# Binder mutations against UPF0235 protein UW94_C0013G0018

Target, from the Parcubacteria group: MKIIVHVKPRSSQAKVEQISDEEYKVWVRAVPEKGRANEEMQQLLADYFQIKRSAVRLVIGKTAREKLVEIIGK

Starting minibinder, 91 residues: MSEEQKREVDDLMSQMRSSRARRKSGKISAAQAFDEYQEILEDLAEFIDRVDSLPGGADDPDYLEKEAAIDMLMTEAAKLVDDMEEIRANQ

Predicted structure:
Amino acid sequence: MKIIVHVKPRSSQAKVEQISDEEYKVWVRAVPEKGRANEEMQQLLADYFQIKRSAVRLVIGKTAREKLVEIIGK
Amino acid sequence: MSEEQKREVDDLMSQMRSSRARRKSGKISAAQAFDEYQEILEDLAEFIDRVDSLPGGADDPDYLEKEAAIDMLMTEAAKLVDDMEEIRANQ
């Protein structure tokens, strides 16, 4: 399953919100540097979908606010 | 978005759609399509990272226009990635 994720870094909250069938907004507490925001996003999505973090694959948008993410096994 | 960035969006959309169409019609092989997809997606990733870099935010005056364009690009890119996975599964 492939989803579009809108990442909000440096948030006071860490949460996931579904916008539509294939779009999610993810607030991370992490700073956007050194992949920290990406790592937190992956963990939050893994928790949200009740899967391993390794099943959340960043496909496109390594440094971008908007990312294409694959949820493997869903 | 600048006029150049708008042309880049159009060019990337055209490349993705053309490559998929030629793959589906049999004008290029699965292996040729896979290579084309990979090159297009690399170009797309560079473009997105350039125009939508973190820590940028909603303060960007072009933010809504960029978000809409990138949503469109990502929707089409997902179709390329799906076909790449299908091609690999049949190897």

The site combined a hydrophobic patch on the target's strands (I4, I60, L68) with a loop running from G61 to R65. Charged target residues, including K2, E23 and E66, bordered the patch. The binder laid helix 3 across the strands, while helix 2 and the loop after it met the target's loop. All structures and outcomes here were computed predictions, not experimental measurements.

Each variant was compared with the parent sequence, the best design up to that point, and only improvements were carried forward.

## Variant 1: V81→S

When it came to V81→S, predicted binding stayed about where it was. On helix 3, valine had rested against target K2 and V59, whereas serine only grazed K2. That packing apparently contributed little.

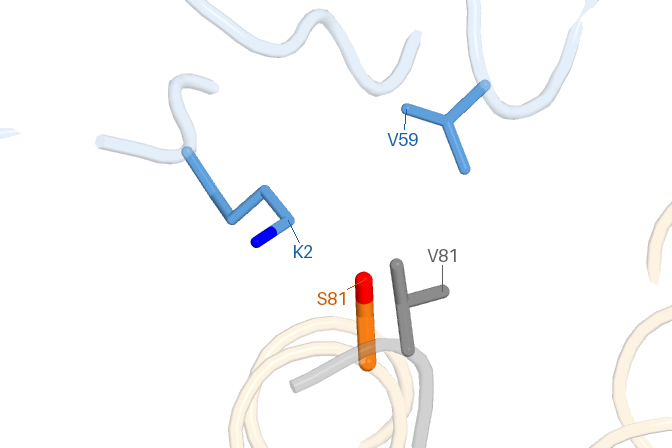
V81→S with target K2 and V59, showing the old side chain in gray, the new in orange and target residues in blue. Dashes in these pictures mark polar contacts in a single prediction; some don't hold up in repeat predictions, and the text doesn't count them.

## Variant 2: D71→V

Once D71→V was introduced, the design was predicted to bind far more tightly. The helix 3 aspartate had made a backbone hydrogen bond to target E66, but held its negative charge near both E23 and E66. Valine gave up that bond and packed against target I4, while binder M74 gained contact with E66. Trading repulsion for hydrophobic packing probably explained the gain, and this became the parent sequence.

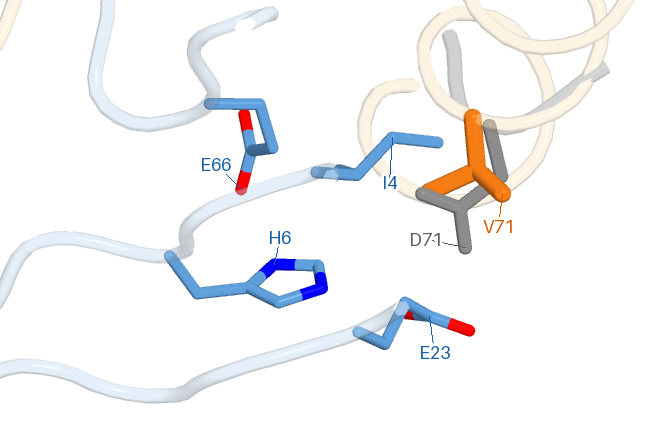
D71→V with target I4, H6, E23 and E66.

## Variant 3: A78→W

With A78→W applied, modelled binding was sharply reduced. Tryptophan kept this helix 3 position's contacts with target K2 and L68 and also reached E22. However, binder V71 left target I4, and binder G57 lost its hydrogen bond to target R65. The bulky ring may have displaced the binder.

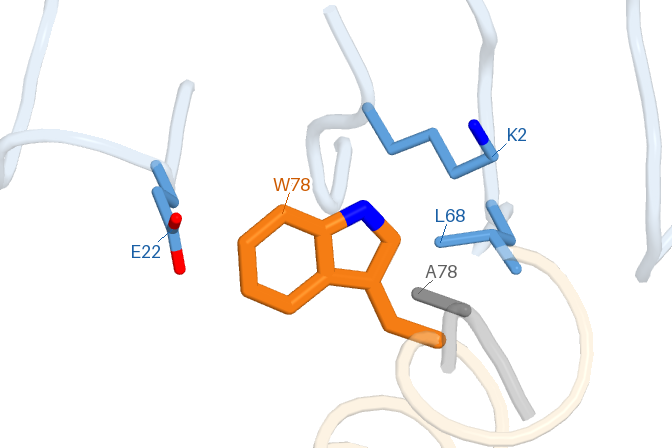
A78→W with target K2, E22 and L68.

## Variant 4: D52→I

For D52→I, predicted binding got far worse. The helix 2 aspartate had held target R65 through a salt bridge and a backbone-to-backbone hydrogen bond, and had also bonded to the E66 backbone. Isoleucine retained only packing against target A64, and binder G57 and D60 lost their links to R65. Its branched side chain may have prevented the backbones from meeting.

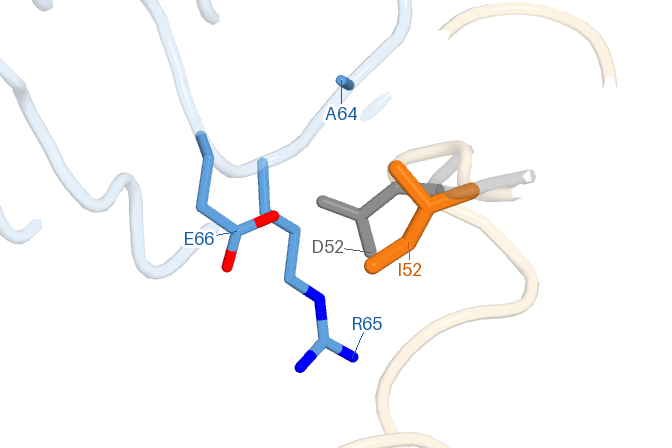
D52→I with target A64, R65 and E66.

## Variant 5: D49→Y

Once D49→Y was introduced, the design became a weaker binder in the model. From helix 2, aspartate had hydrogen-bonded to target T63 and to the backbone of K62 and T63. Tyrosine merely brushed T63, suggesting that a ring could not replace a compact carboxylate against this loop.

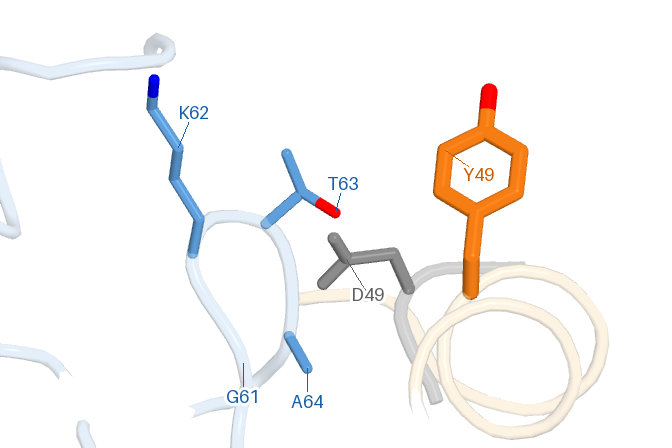
D49→Y with target G61, K62, T63 and A64.

## Variant 6: M74→E

With M74→E applied, binding was expected to fall steeply. Methionine had reached from helix 3 into the middle of the site, touching target I4, I60, E66, K67 and L68. The variant could not be placed reliably, so its contacts were unknown. Burying a charge in a hydrophobic patch was the likely cost.

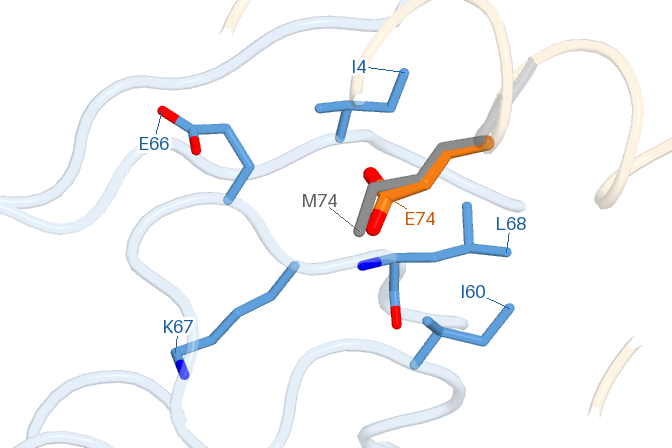
M74→E laid onto the parent's pose, with target I4, I60, E66, K67 and L68.

## Variant 7: L54→K

In the case of L54→K, predicted binding got worse. This loop leucine had packed against target P32, A64 and R65 and shared a backbone hydrogen bond with T63. Lysine found no stable partner, binder G57 and D60 released R65, and binder A78 left target K2. A positive charge near R65 may have unsettled the loop.

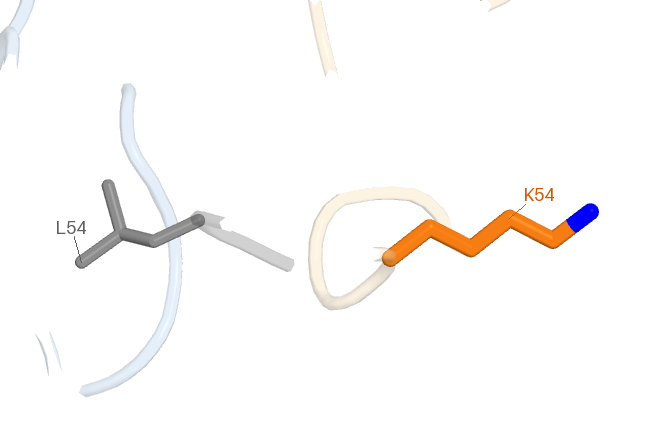
L54→K, with the parent binder laid onto the variant's pose.

## Variant 8: V81→W

Once V81→W was introduced, computed binding weakened. Tryptophan added target V59 to valine's contact with K2, but binder A78 lost its own K2 contact. Since serine had been tolerated, excess bulk seemed the likelier problem.

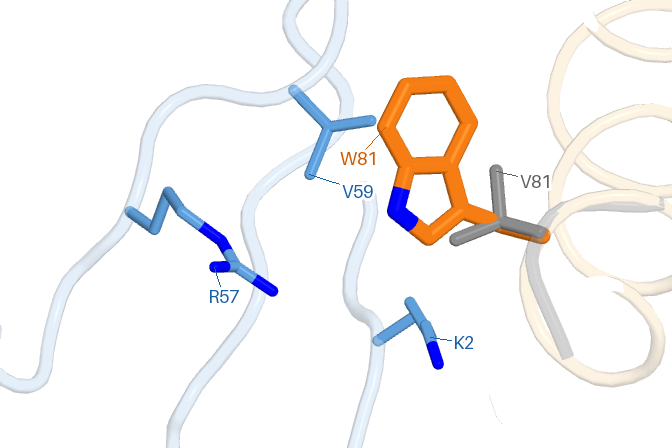
V81→W with target K2, R57 and V59.

## Variant 9: E85→K

With E85→K applied, predicted binding was roughly maintained. The helix 3 glutamate had formed a salt bridge with target K2 while lying near E70. Lysine reversed the arrangement, pairing with E70 while lying near K2. Each residue faced both attraction and repulsion, which plausibly evened out.

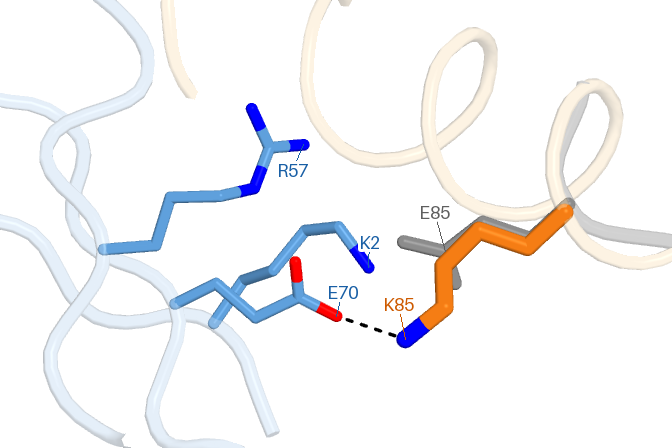
E85→K with target K2, R57 and E70.

## Variant 10: V71→H

When it came to V71→H, modelled binding got far worse. Both residues packed against target I4, so the contacts did not explain the drop. The larger, more polar histidine perhaps suited the patch less well.

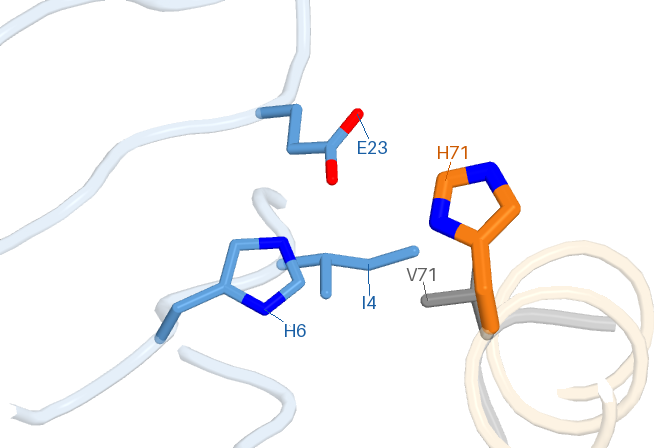
V71→H with target I4, H6 and E23.

## Variant 11: M74→L

Once M74→L was introduced, the design was predicted to bind more tightly. Leucine kept methionine's contacts with target I4, I60, E66 and K67 but lost L68, so added contact was not the reason. A less flexible hydrophobic side chain may have cost less to hold in place. This became the parent sequence.

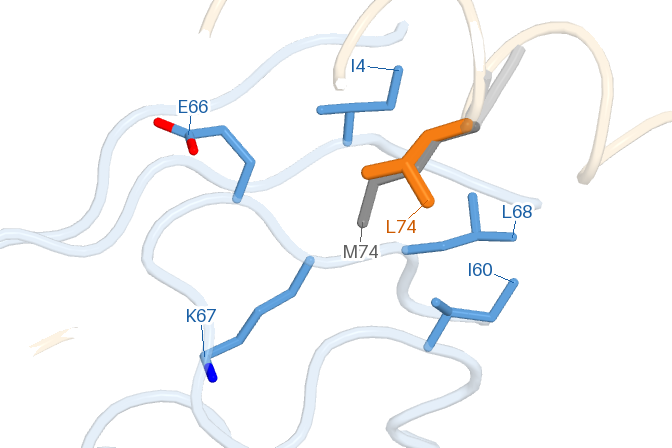
M74→L with target I4, I60, E66, K67 and L68.

## Variant 12: D52→G

With D52→G applied, computed binding was enhanced. Of aspartate's contacts, glycine kept only the backbone-to-backbone hydrogen bond with target R65, shedding both the salt bridge and the like charge beside E66. Binder D49 gained a bond to the target K62 backbone, while binder Y63 lost one to E66. Together with the isoleucine result, this suggested that close backbone approach mattered more than the salt bridge. The mutation joined the parent sequence.

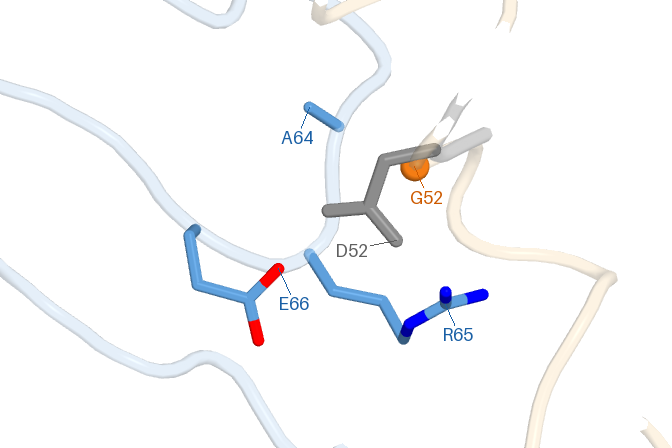
D52→G with target A64, R65 and E66.

## Variant 13: L54→E

For L54→E, predicted binding stayed about level. Leucine's packing against target P9, P32, A64 and R65 and its backbone bond to T63 gave way to a glancing contact with R65. Gains elsewhere, including binder I48 against target I60, may have compensated. Glutamate's charge might also have suited R65 better than lysine's, though the parent sequences differed.

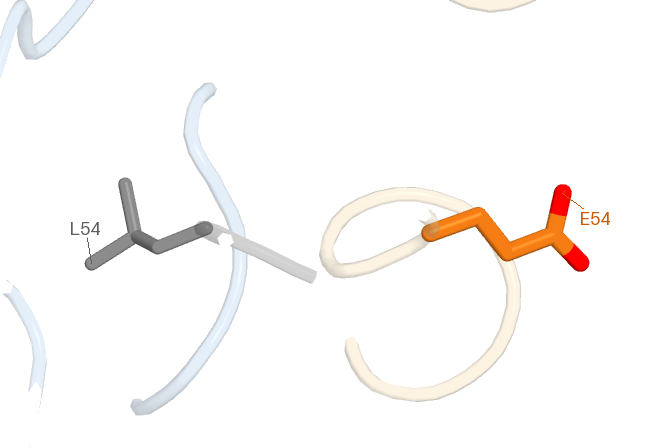
L54→E, with the parent binder laid onto the variant's pose.

## Variant 14: A77→T

Once A77→T was introduced, modelled binding was neither clearly tighter nor weaker. On helix 3, alanine had skimmed target I60, whereas threonine leaned on L68. Other contacts came and went, with no evident net benefit.

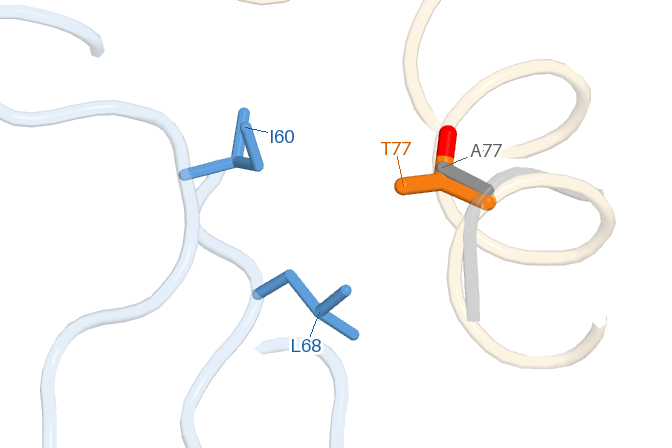
A77→T with target I60 and L68.

## Variant 15: L74→S

With L74→S applied, expected binding was greatly reduced. Serine reached only target I4, losing leucine's contacts with I60, E66 and K67. A small polar group probably left the central patch underfilled.

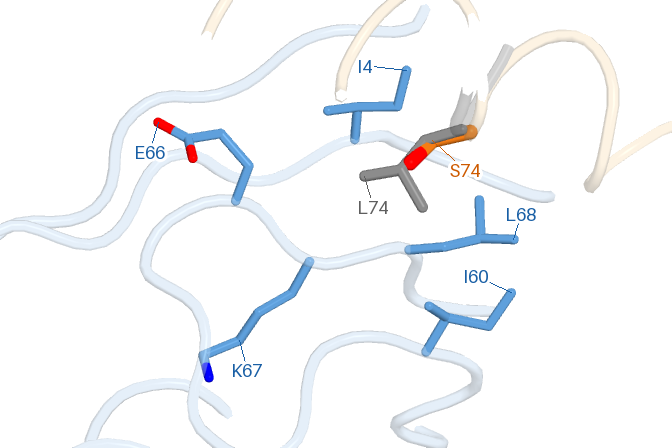
L74→S with target I4, I60, E66, K67 and L68.

## Variant 16: A78→Q

In the case of A78→Q, predicted binding got worse. Glutamine added target K2 to alanine's contact with L68, but binder D82 stopped packing against K2. As with tryptophan, the position appeared to have little room for a larger residue.

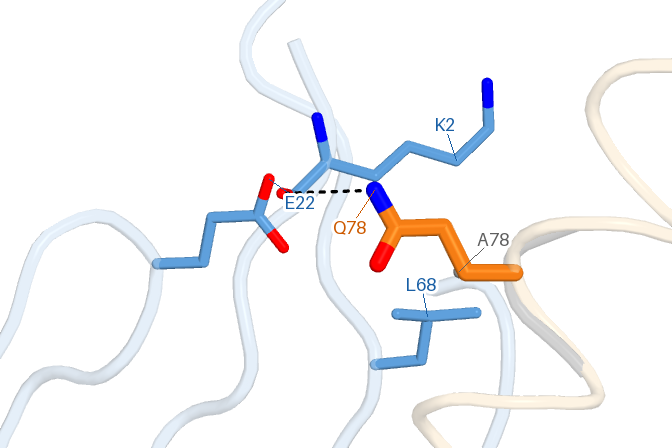
A78→Q with target K2, E22 and L68.

## Variant 17: I48→V

Once I48→V was introduced, the design became a tighter binder in the model. The helix 2 isoleucine had only grazed target I60, G61, A64 and E66. Valine settled against I60, and binder A78 gained contact with target K2. The shorter side chain possibly let the helices seat better, and the mutation was kept.

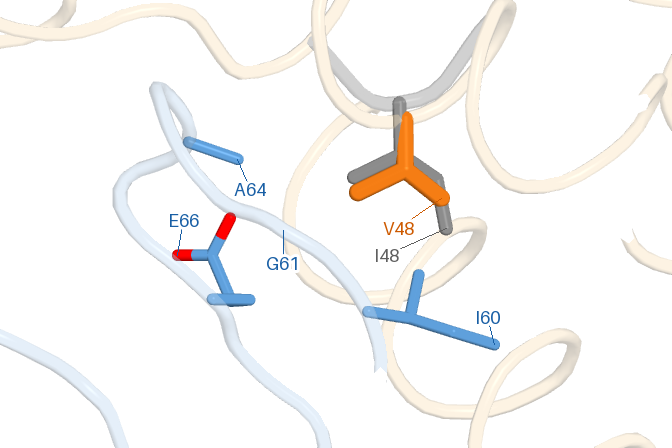
I48→V with target I60, G61, A64 and E66.

## Variant 18: D49→Y

With D49→Y applied to this later parent sequence, predicted binding was greatly reduced. Tyrosine packed against target T63 but lost aspartate's hydrogen bonds to K62 and T63 and its contact with G61. Binder V48 also came off target I60, which may explain why the penalty was larger than before.

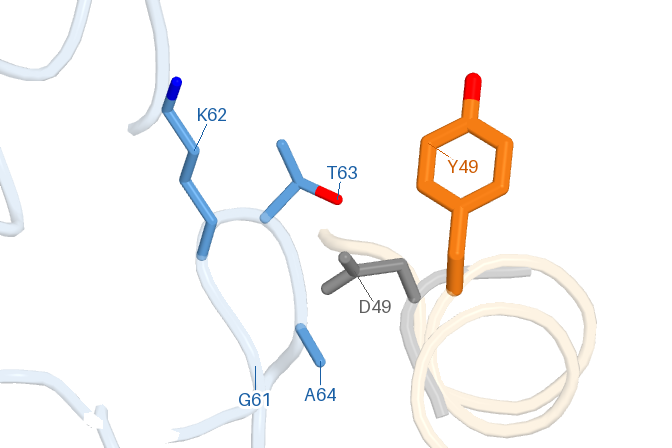
D49→Y with target G61, K62, T63 and A64.

## What this target wants from a binder

The best design carried I48→V/D52→G/D71→V/M74→L. It had a confidently modelled interface and was predicted to bind far better than the start.

Final sequence: MSEEQKREVDDLMSQMRSSRARRKSGKISAAQAFDEYQEILEDLAEFVDRVGSLPGGADDPDYLEKEAAIVMLLTEAAKLVDDMEEIRANQ

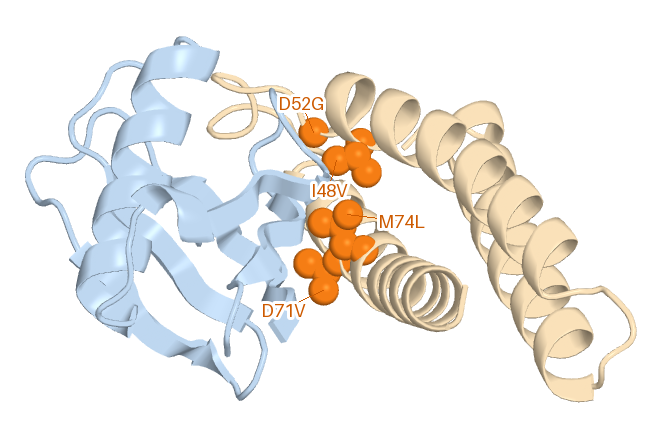
The final complex, with the target in pale blue, the binder in pale orange and side chains that differ from the start as orange spheres.

Against the target's hydrophobic patch, the predictions favored moderately sized aliphatic binder residues: L74 in the middle, V71 on target I4 and V48 on target I60. Along the target's loop, they favored hydrogen bonds from binder D49 and backbone pairing through a glycine at 52. Binder position 78 did best as a small alanine, while T77, S81, K85 and E54 were each tolerated without clear gain.

The predictions argued against acidic or polar residues at binder positions 71 and 74, added bulk at 78 and 81, tyrosine at 49, isoleucine at 52 and lysine at 54. Reaching more target residues did not reliably improve predicted binding, and fitting the local space and chemistry appeared to matter more.